# Mutations in a nanobody modelled against a bacterial CHAD domain-containing protein

Target, a bacterial CHAD domain-containing protein: MSKKKWKIEKLRYSKHLLKIANIILKNRLDNLLYFIDEYFKTNEIEPLHDVRIALRRVRYNMELFLVCYEKKLFMRLYNKIEKLQDLSGSVRDLDVFLENINSLKNENVPVSDQLEVKIREKRNLLQHEFEDELTKFIKSRTLKSFYKIIS

Starting nanobody: QVQLVESGGGLVQAGGSLRLSCAASGNIGIIYRIGWYRQTPGSQRELVATIYTFAGIPAGNTNYVDSVKGRFTISGDNAKNTVYLQMSSLKPEDTAVYYCNLRTMKIPGEPAPEYWGQGTQVTVSS

The two are predicted to dock like this:
């Protein structure tokens, strides 16, 4: 097979994969944007869980299709998604810790009031940081530019 | 400031079609919902159809009130920041003033702005 025919076939194959990747990534980002909006309305644990799931799905599909995209813009968006996922995971970890404290109290195990207060304070600080980063993310030129490219 | 400009209303015979337009301009925030509502005298405005957008591009599912499903279609035009309501198989009971509504995402510490158009009359004759 000549080099010219091989290049043409490779280019055609890449265009089909890129179309599929765009459809999937747009769907994942649309879902994420919907759950971010729901989260901002309520600031509740359940909408936060939905945002975390949506972030993970965006990240996973970005990793799957990374070969389809120009690296600079793609990696900027990926790094923003990863940071948001890490922050939301930190908030979730403290929520789980507080649930464990509550379970111990229900079993009449003594738990320091000072410990619980400090954990709640840290949880609130991390949630505030997460919400600030979410706001920066949805306002970012990086997200808008990538969204327009895949749409 | 967001501004909404509506067009496309008018008089049409039953079974006919109309296309309403809602052009949004100004600093349209991040994620927003555009909805079409309608109102007859003496009644509350009722939701007809909604669409979510991001960066002027449709972002997710559309929703319709049951009475218009299969007859009305909401869509967007990325190039113009415009949302359309295509109305087909019109019935006399569709006669109303149709309003475009835009709501931006509620960001913590910011008010959630809501904007209404002036409305456009749709009249469906028997």
């Amino acid at each position: 097979m000549s080099k010219k025919k091989w290049k043409i076939e490779k280019l055609r194959y890449s265009k089909h994969l890129l179309k599929i990747a765009n459809i999937i990534l747009k769907n994942r980002l649309d879902n994420l944007l919907y759950f971010i909006d729901e989260y901002f309305k309520t600031n509740e644990i359940e909408p936060l869980h939905d945002v975390r799931i949506a972030l993970r799905r965006v990240r996973y599909n970005m990793e799957l299709f990374l070969v389809c995209y120009e690296k600079k813009l793609f990696m900027r968006l990926y790094n923003k998604i990863e940071k948001l996922q890490d922050l939301s995971g930190s908030v979730r970890d403290l929520d789980v810790f507080l649930e464990n404290i509550n379970s111990l109290k229900n079993e009449n195990v003594p738990v320091s009031d000072q410990l619980e207060v400090k954990i709640r304070e840290k949880r609130n600080l991390l949630q505030h940081e997460f919400e600030d980063e979410l706001t920066k993310f949805i306002k970012s030129r990086t997200l808008k530019s990538f969204y327009k490219i895949i749409s | 400031q967001v501004q909404l400009v509506e067009s496309g209303g008018g008089l049409v015979q039953a079974g006919g079609s109309l296309r309403l337009s809602c052009a949004a301009s100004g600093n349209i925030g991040i994620i927003y919902r555009i909805g079409w509502y309608r109102q007859t005298p003496g009644s509350q405005r009722e939701l007809v159809a909604t669409i979510y957008t991001f960066a002027g591009i449709p972002a997710g599912n559309t929703n319709y009130v049951d009475s218009v499903k299969g007859r009305f279609t909401i869509s967007g035009d990325n190039a113009k920041n415009t949302v359309y309501l295509q109305m087909s198989s019109l019935k006399p009971e569709d006669t109303a003033v149709y309003y475009c509504n835009l709501r931006t995402m509620k960001i913590p510490g910011e008010p959630a702005p809501e904007y209404w158009g002036q409305g456009t009359q749709v009249t469906v004759s028997s």

The site is mostly helical. It combines the target's hydrophobic Leu33, Ile36, Phe40, Ile138 and Leu143 with aromatic Tyr34 and Tyr147 and charged residues such as Asp37, Lys41 and Lys144. All three nanobody CDR loops reach it, and numbering is sequential along each chain rather than by an antibody scheme.

The structures are computed, so every effect on binding is a prediction rather than a measurement. Each variant is built from, and compared with, the best design so far, called the parent sequence.

## Leucine in place of Phe54 and glycine in place of Pro58

These CDR2 mutations yield a binder predicted to grip the target far less firmly than the parent sequence. Phe54 originally rests against the target's Leu33, Leu143, Lys144 and Tyr147, while the Pro58 backbone hydrogen-bonds to target Lys26. The variant has no reliable bound arrangement, and neither mutation can be blamed individually.

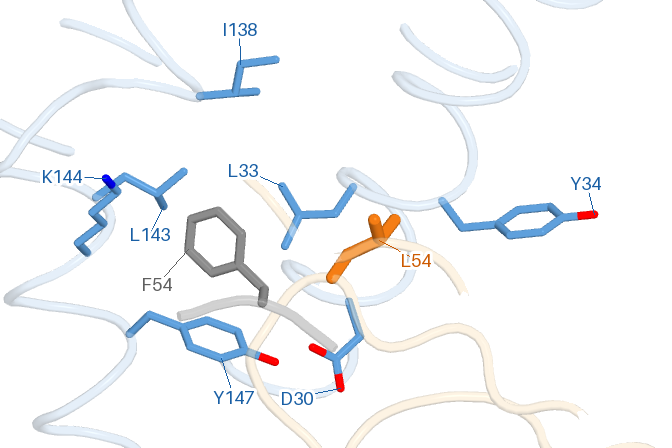
Leucine in place of Phe54, overlaid on the parent's pose near target Leu33, Leu143 and Tyr147, with the old side chain gray, the new orange and target residues blue. In every panel, a dashed line is a polar contact in that particular model; a bond that most other predictions lack is treated as absent in the text.

## Asparagine in place of Met105

Asparagine at this CDR3 position likely disfavors complex formation strongly. Methionine lies across the target's Ile36, Asp37, Phe40 and Ile138, whereas the variant cannot be placed with confidence. A short, polar amide probably covers this largely hydrophobic patch poorly.

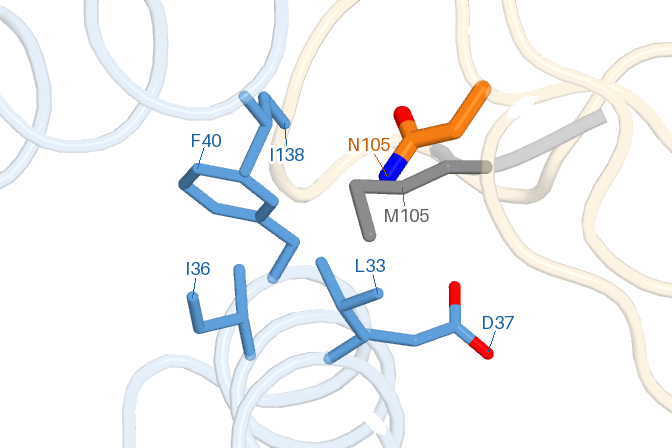
Asparagine in place of Met105, overlaid on the parent's pose beside target Ile36, Phe40 and Ile138.

## Glutamate in place of Phe54

The predicted affinity of the glutamate variant comes out far behind that of the parent sequence, and no dependable pose emerges. Removing the ring and pressing a carboxylate against the target's Leu33 and Leu143 would plausibly sacrifice packing while stripping water from a charge.

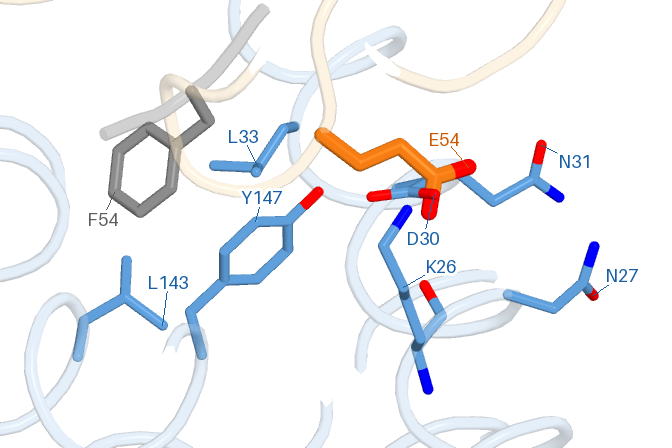
Glutamate in place of Phe54, overlaid on the parent's pose near target Leu33, Leu143 and Tyr147.

## Phenylalanine in place of Tyr52 and leucine in place of Pro108

Introducing this pair is expected to lower binding sharply. In CDR2, Phe52 keeps tyrosine's contact with target Tyr34 and adds Leu33 and Asp37, while binder Arg33 gains a salt bridge to target Glu38. In CDR3, Leu108 only grazes target Phe40, against which proline sits closely. That loosening may matter, but the two effects cannot be separated.

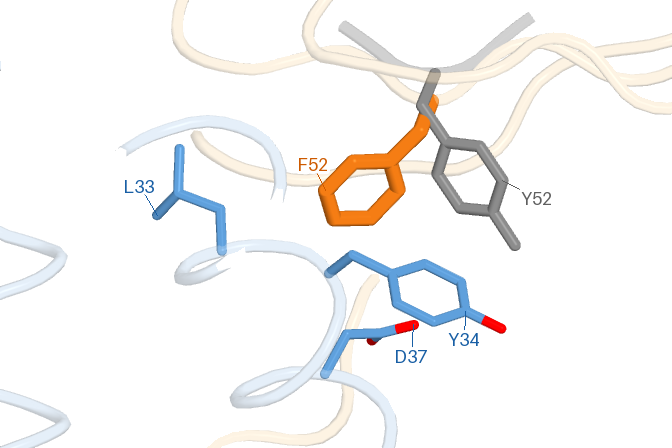
Phenylalanine in place of Tyr52, with target Leu33, Tyr34 and Asp37.

## Phenylalanine in place of Ile31

For phenylalanine at this CDR1 position, the predicted consequence is a gain in complex formation. Isoleucine touches only target Leu33, whereas the ring also reaches Asp37, suggesting that it fills unused space. Contact with target Lys144 passes from binder Phe54 to Ile30. This variant becomes the parent sequence.

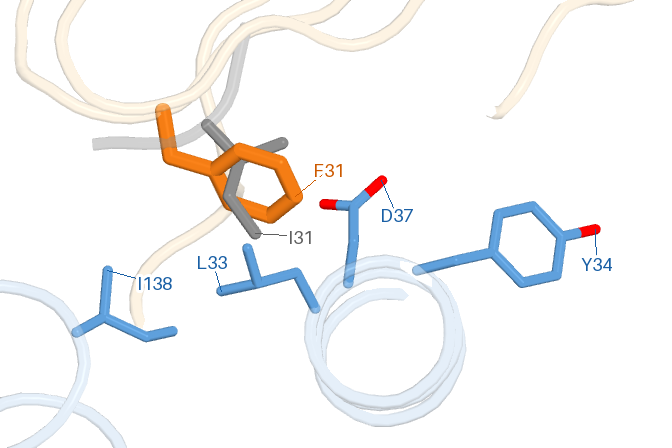
Phenylalanine in place of Ile31, with target Leu33, Tyr34 and Asp37.

## Arginine in place of Lys106 and histidine in place of Pro108

The binder bearing both CDR3 mutations is predicted to stick far worse than the parent sequence. Lys106 merely brushes the target's Asp37, Phe40 and Lys41, while Pro108 lies against Phe40 and Glu131. The variant's pose is uncertain. Losing proline's rigidity may contribute, although arginine could also be responsible.

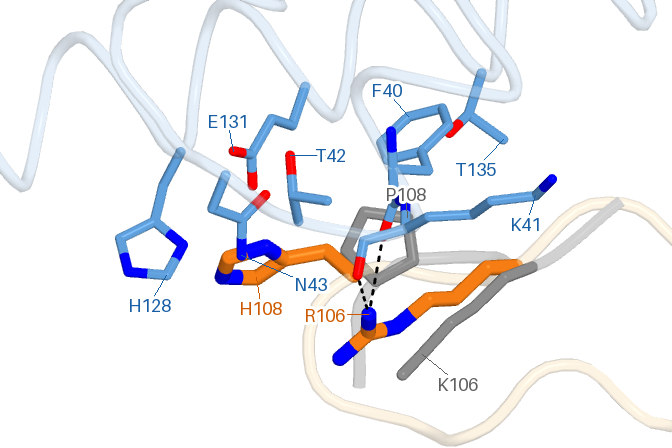
Arginine in place of Lys106 and histidine in place of Pro108, near target Phe40, Lys41 and Glu131.

## Tyrosine in place of Phe31

Tyrosine yields a binder predicted to grip more firmly than the parent sequence. It preserves the packing on target Leu33 and Asp37 and adds a hydrogen bond to the backbone of target Tyr34. Binder Arg33 also leaves the like-charged target Lys41. These changes apparently outweigh losing binder Ile30's contact with target Lys144 and binder Tyr52's hydrogen bond to Asp37. Tyr31 is carried forward.

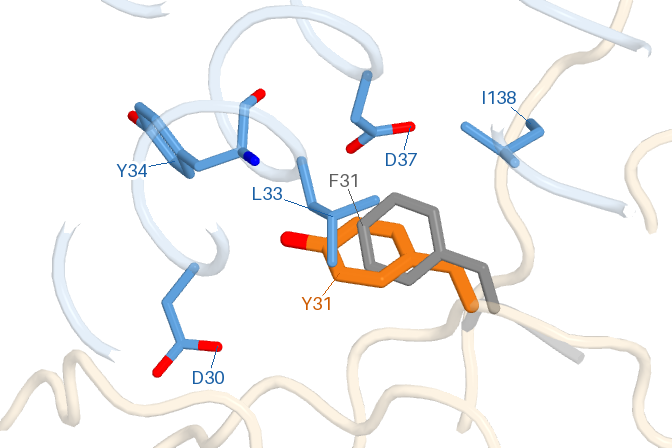
Tyrosine in place of Phe31, with target Leu33, Tyr34 and Asp37.

## Proline in place of Met105

Proline likely disfavors complex formation by a wide margin. It gives up methionine's contacts with target Phe40 and Ile138 and scarcely reaches Asp37. Despite some new CDR2 contacts, binder Ile57, Ile107 and Glu110 lose their hold on target Tyr147, Thr135 and Lys139, respectively. Together with asparagine, this suggests that the position needs a long, nonpolar side chain.

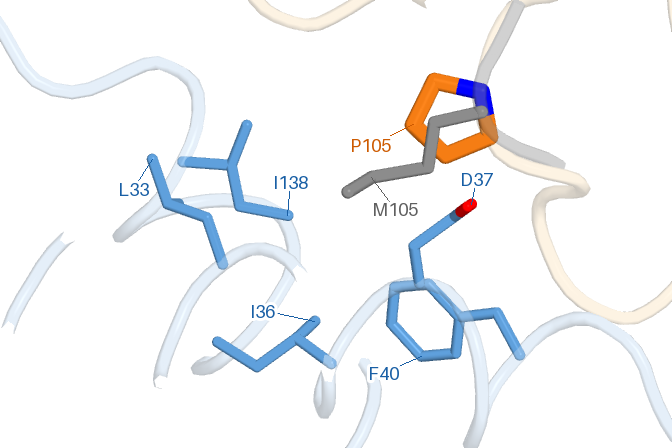
Proline in place of Met105, with target Asp37, Phe40 and Ile138.

## Tyrosine in place of Phe54 and lysine in place of Pro113

The computed affinity of this variant comes out ahead of the parent sequence. Tyr54 retains the target's Leu33, Leu143 and Tyr147, adds Ile138 and Lys144, and hydrogen-bonds to the Ile138 backbone. Binder Arg103 gains a salt bridge to target Asp37, and binder Ile30 and Met105 extend their packing, though Ile107 leaves target Thr135.

Neither residue at CDR3 position 113 touches the target steadily. Tyrosine is therefore the likelier cause, but its effect is not isolated. Both mutations enter the parent sequence.

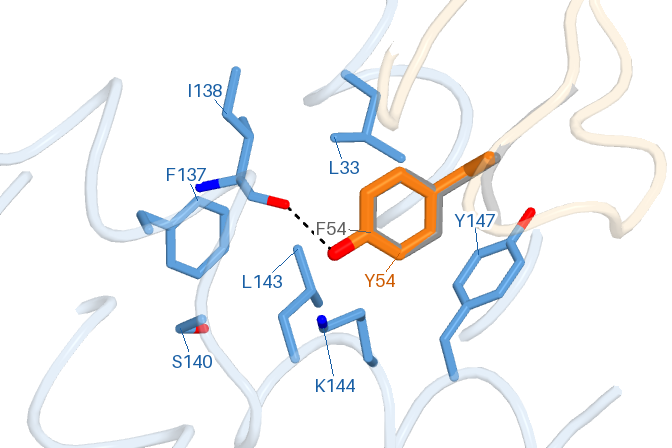
Tyrosine in place of Phe54, with target Leu33, Ile138, Leu143 and Tyr147.

## Lysine in place of Arg103

Introducing lysine at this CDR3 position is expected to leave binding about intact. Arginine forms a salt bridge with target Asp37 but also approaches the positive Lys41, whereas lysine makes no lasting contact. Attraction and repulsion may roughly cancel. The parent sequence keeps arginine.

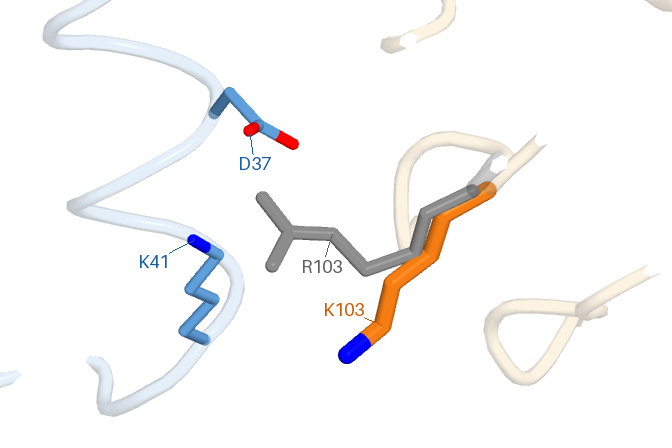
Lysine in place of Arg103, with target Asp37 and Lys41.

## Arginine in place of Tyr52

The modelled consequence of arginine here is a loss in complex formation. It still contacts target Tyr34 and adds a salt bridge to Asp37, but brings its charge near Lys41. Binder Tyr31 and Asn61 lose their hydrogen bonds to the target backbone, although binder Gly60 gains one. The new bridge seemingly cannot compensate for this disturbance.

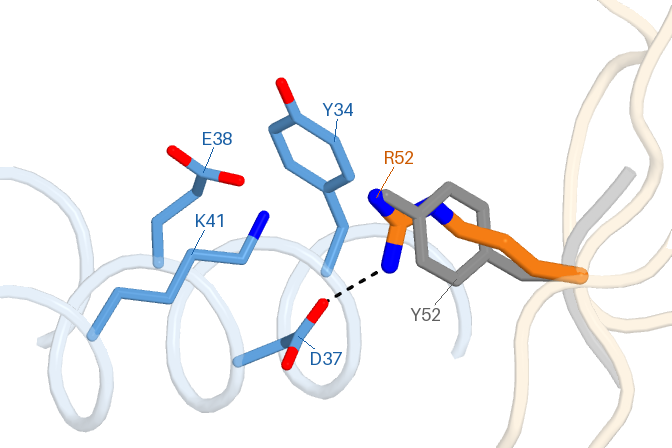
Arginine in place of Tyr52, with target Tyr34, Asp37 and Lys41.

## Valine in place of Ile30

The binder bearing valine in CDR1 is predicted to stick about as well as the parent sequence. The shorter side chain keeps target Ile138 but, like binder Ala55, loses Lys144, which suggests that these lysine contacts add little. Isoleucine stays.

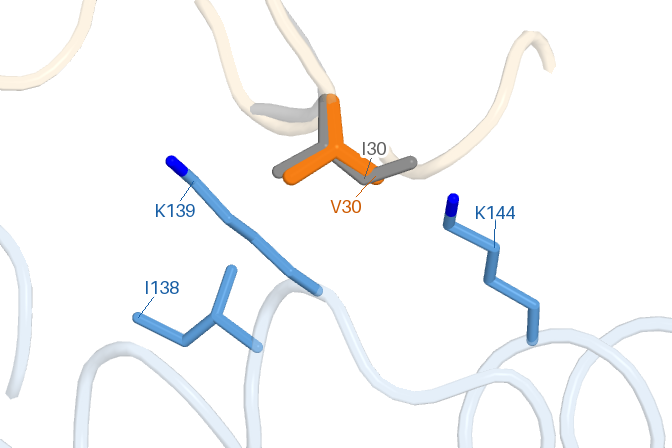
Valine in place of Ile30, with target Ile138 and Lys144.

## Histidine in place of Tyr54 and glutamine in place of Pro108

These mutations yield a binder predicted to grip far less firmly than the parent sequence. His54 keeps the backbone hydrogen bond to target Ile138 but no longer packs against that residue. Gln108 abandons target Phe40 for hydrogen bonds with His128 and the Asp132 backbone. Polar contacts may be poor substitutes for hydrophobic packing here, though each mutation's share is unknown.

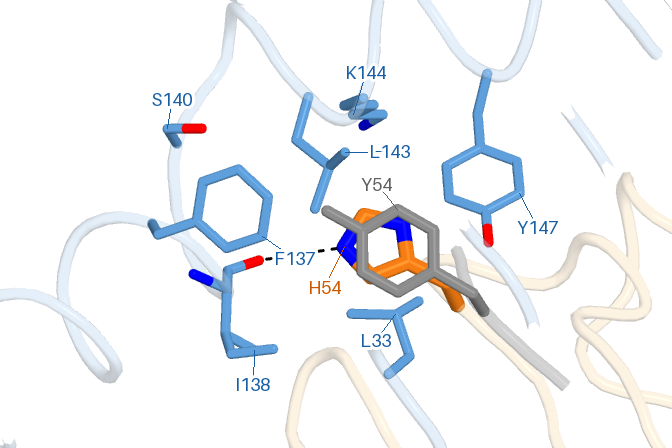
Histidine in place of Tyr54, with target Leu33, Ile138, Leu143 and Tyr147.

## Leucine in place of Arg103

Leucine likely leaves complex formation essentially unaffected. Like lysine, it has no persistent target contact, removing both the bridge to Asp37 and the proximity to Lys41. Even positive charge thus appears dispensable at this position. The parent sequence is unchanged.

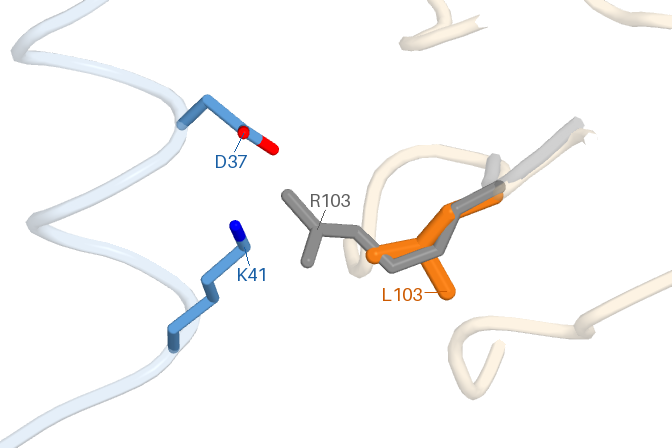
Leucine in place of Arg103, with target Asp37 and Lys41.

## Leucine in place of Tyr52

The predicted affinity of this variant falls behind that of the parent sequence. Leucine makes only glancing contact with target Tyr34. The binder's framework Asn61 loses both Tyr34 and its hydrogen bond to the target Asp30 backbone, and binder Arg103 loses its salt bridge. As with arginine, neighboring contacts suffer, implying that tyrosine helps to organize them.

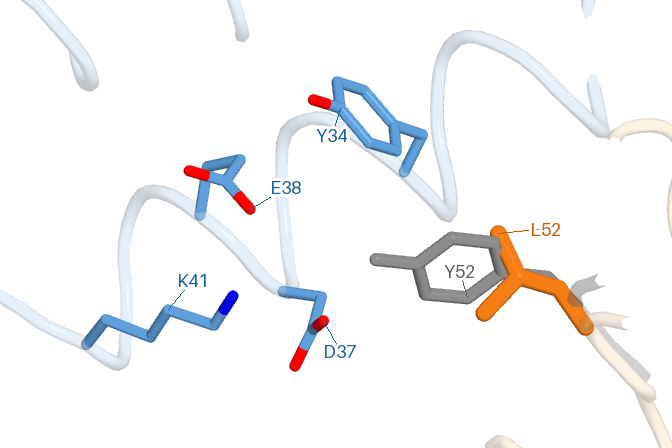
Leucine in place of Tyr52, with target Tyr34, Asp37 and Glu38.

## Valine in place of Pro58

Introducing valine is predicted to leave binding much as it is. The hydrogen bond to target Lys26 survives, presumably because it uses the binder's backbone rather than the proline ring. The parent sequence retains proline.

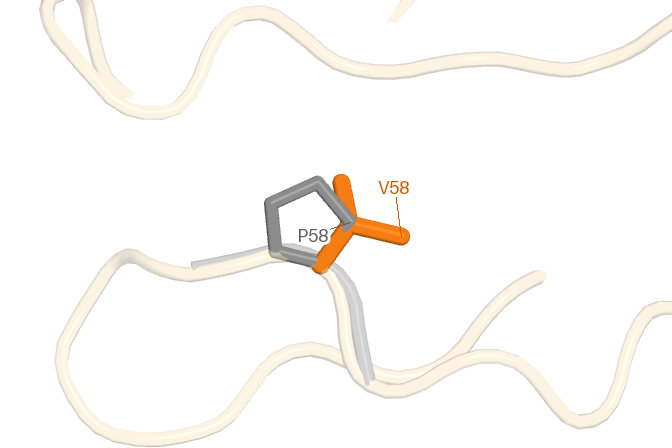
Valine in place of Pro58, with no target residue close enough to be drawn.

## Alanine in place of Tyr31

For alanine, the expected consequence is a loss in complex formation. The packing on target Leu33 and Asp37 and the hydrogen bond to Tyr34 disappear, and binder Tyr52, Asn61 and Arg103 also lose contacts. Binder Arg33 gains salt bridges to target Asp37 and Glu38, close to Lys41, but these apparently cannot replace the ring.

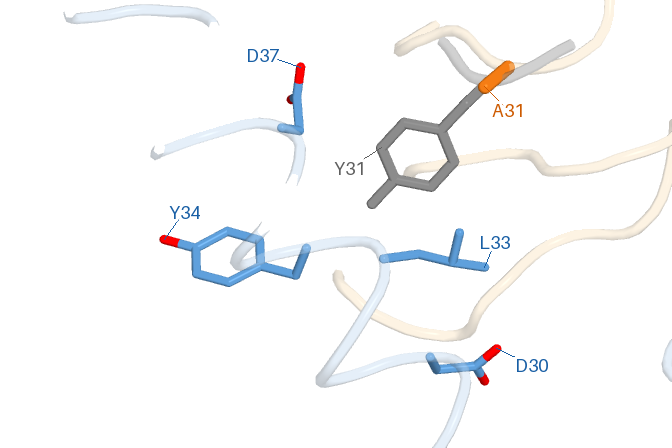
Alanine in place of Tyr31, with target Leu33, Tyr34 and Asp37.

## The final design and what the target favors

The best design carries tyrosine in place of Ile31, tyrosine in place of Phe54 and lysine in place of Pro113. Its interface is modelled with confidence, and it is predicted to bind far better than the starting nanobody.

Final sequence: QVQLVESGGGLVQAGGSLRLSCAASGNIGIYYRIGWYRQTPGSQRELVATIYTYAGIPAGNTNYVDSVKGRFTISGDNAKNTVYLQMSSLKPEDTAVYYCNLRTMKIPGEPAKEYWGQGTQVTVSS

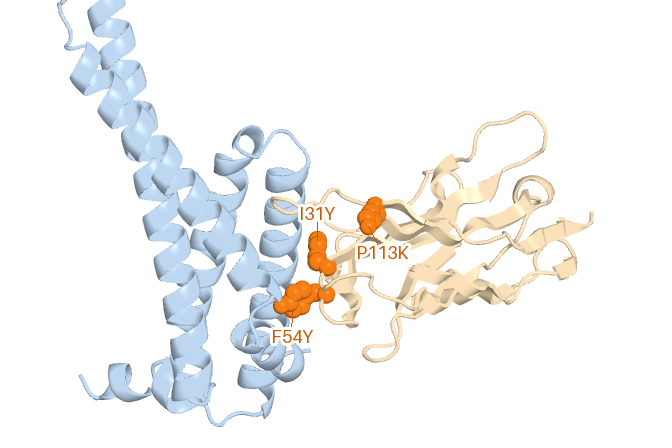
The whole final complex, with the target pale blue, the binder pale orange and side chains that differ from the start as orange spheres.

The predictions favor tyrosine at binder positions 31 and 54, where a ring can cover the surface around target Leu33 while a hydroxyl reaches the backbone of target Tyr34 or Ile138. They also favor keeping binder Tyr52 against target Tyr34, and the long, nonpolar Met105 across target Ile36, Phe40 and Ile138. Binder Pro108 seems worth preserving against target Phe40, although its replacements all come with a second mutation.

Binder positions 30 and 58 tolerate valine, and position 103 accepts lysine or leucine. The predictions argue against a small residue at 31, a negative charge at 54, a short or polar side chain at 105, and trading aromatic packing for salt bridges to target Asp37, where the nearby Lys41 may offset the benefit.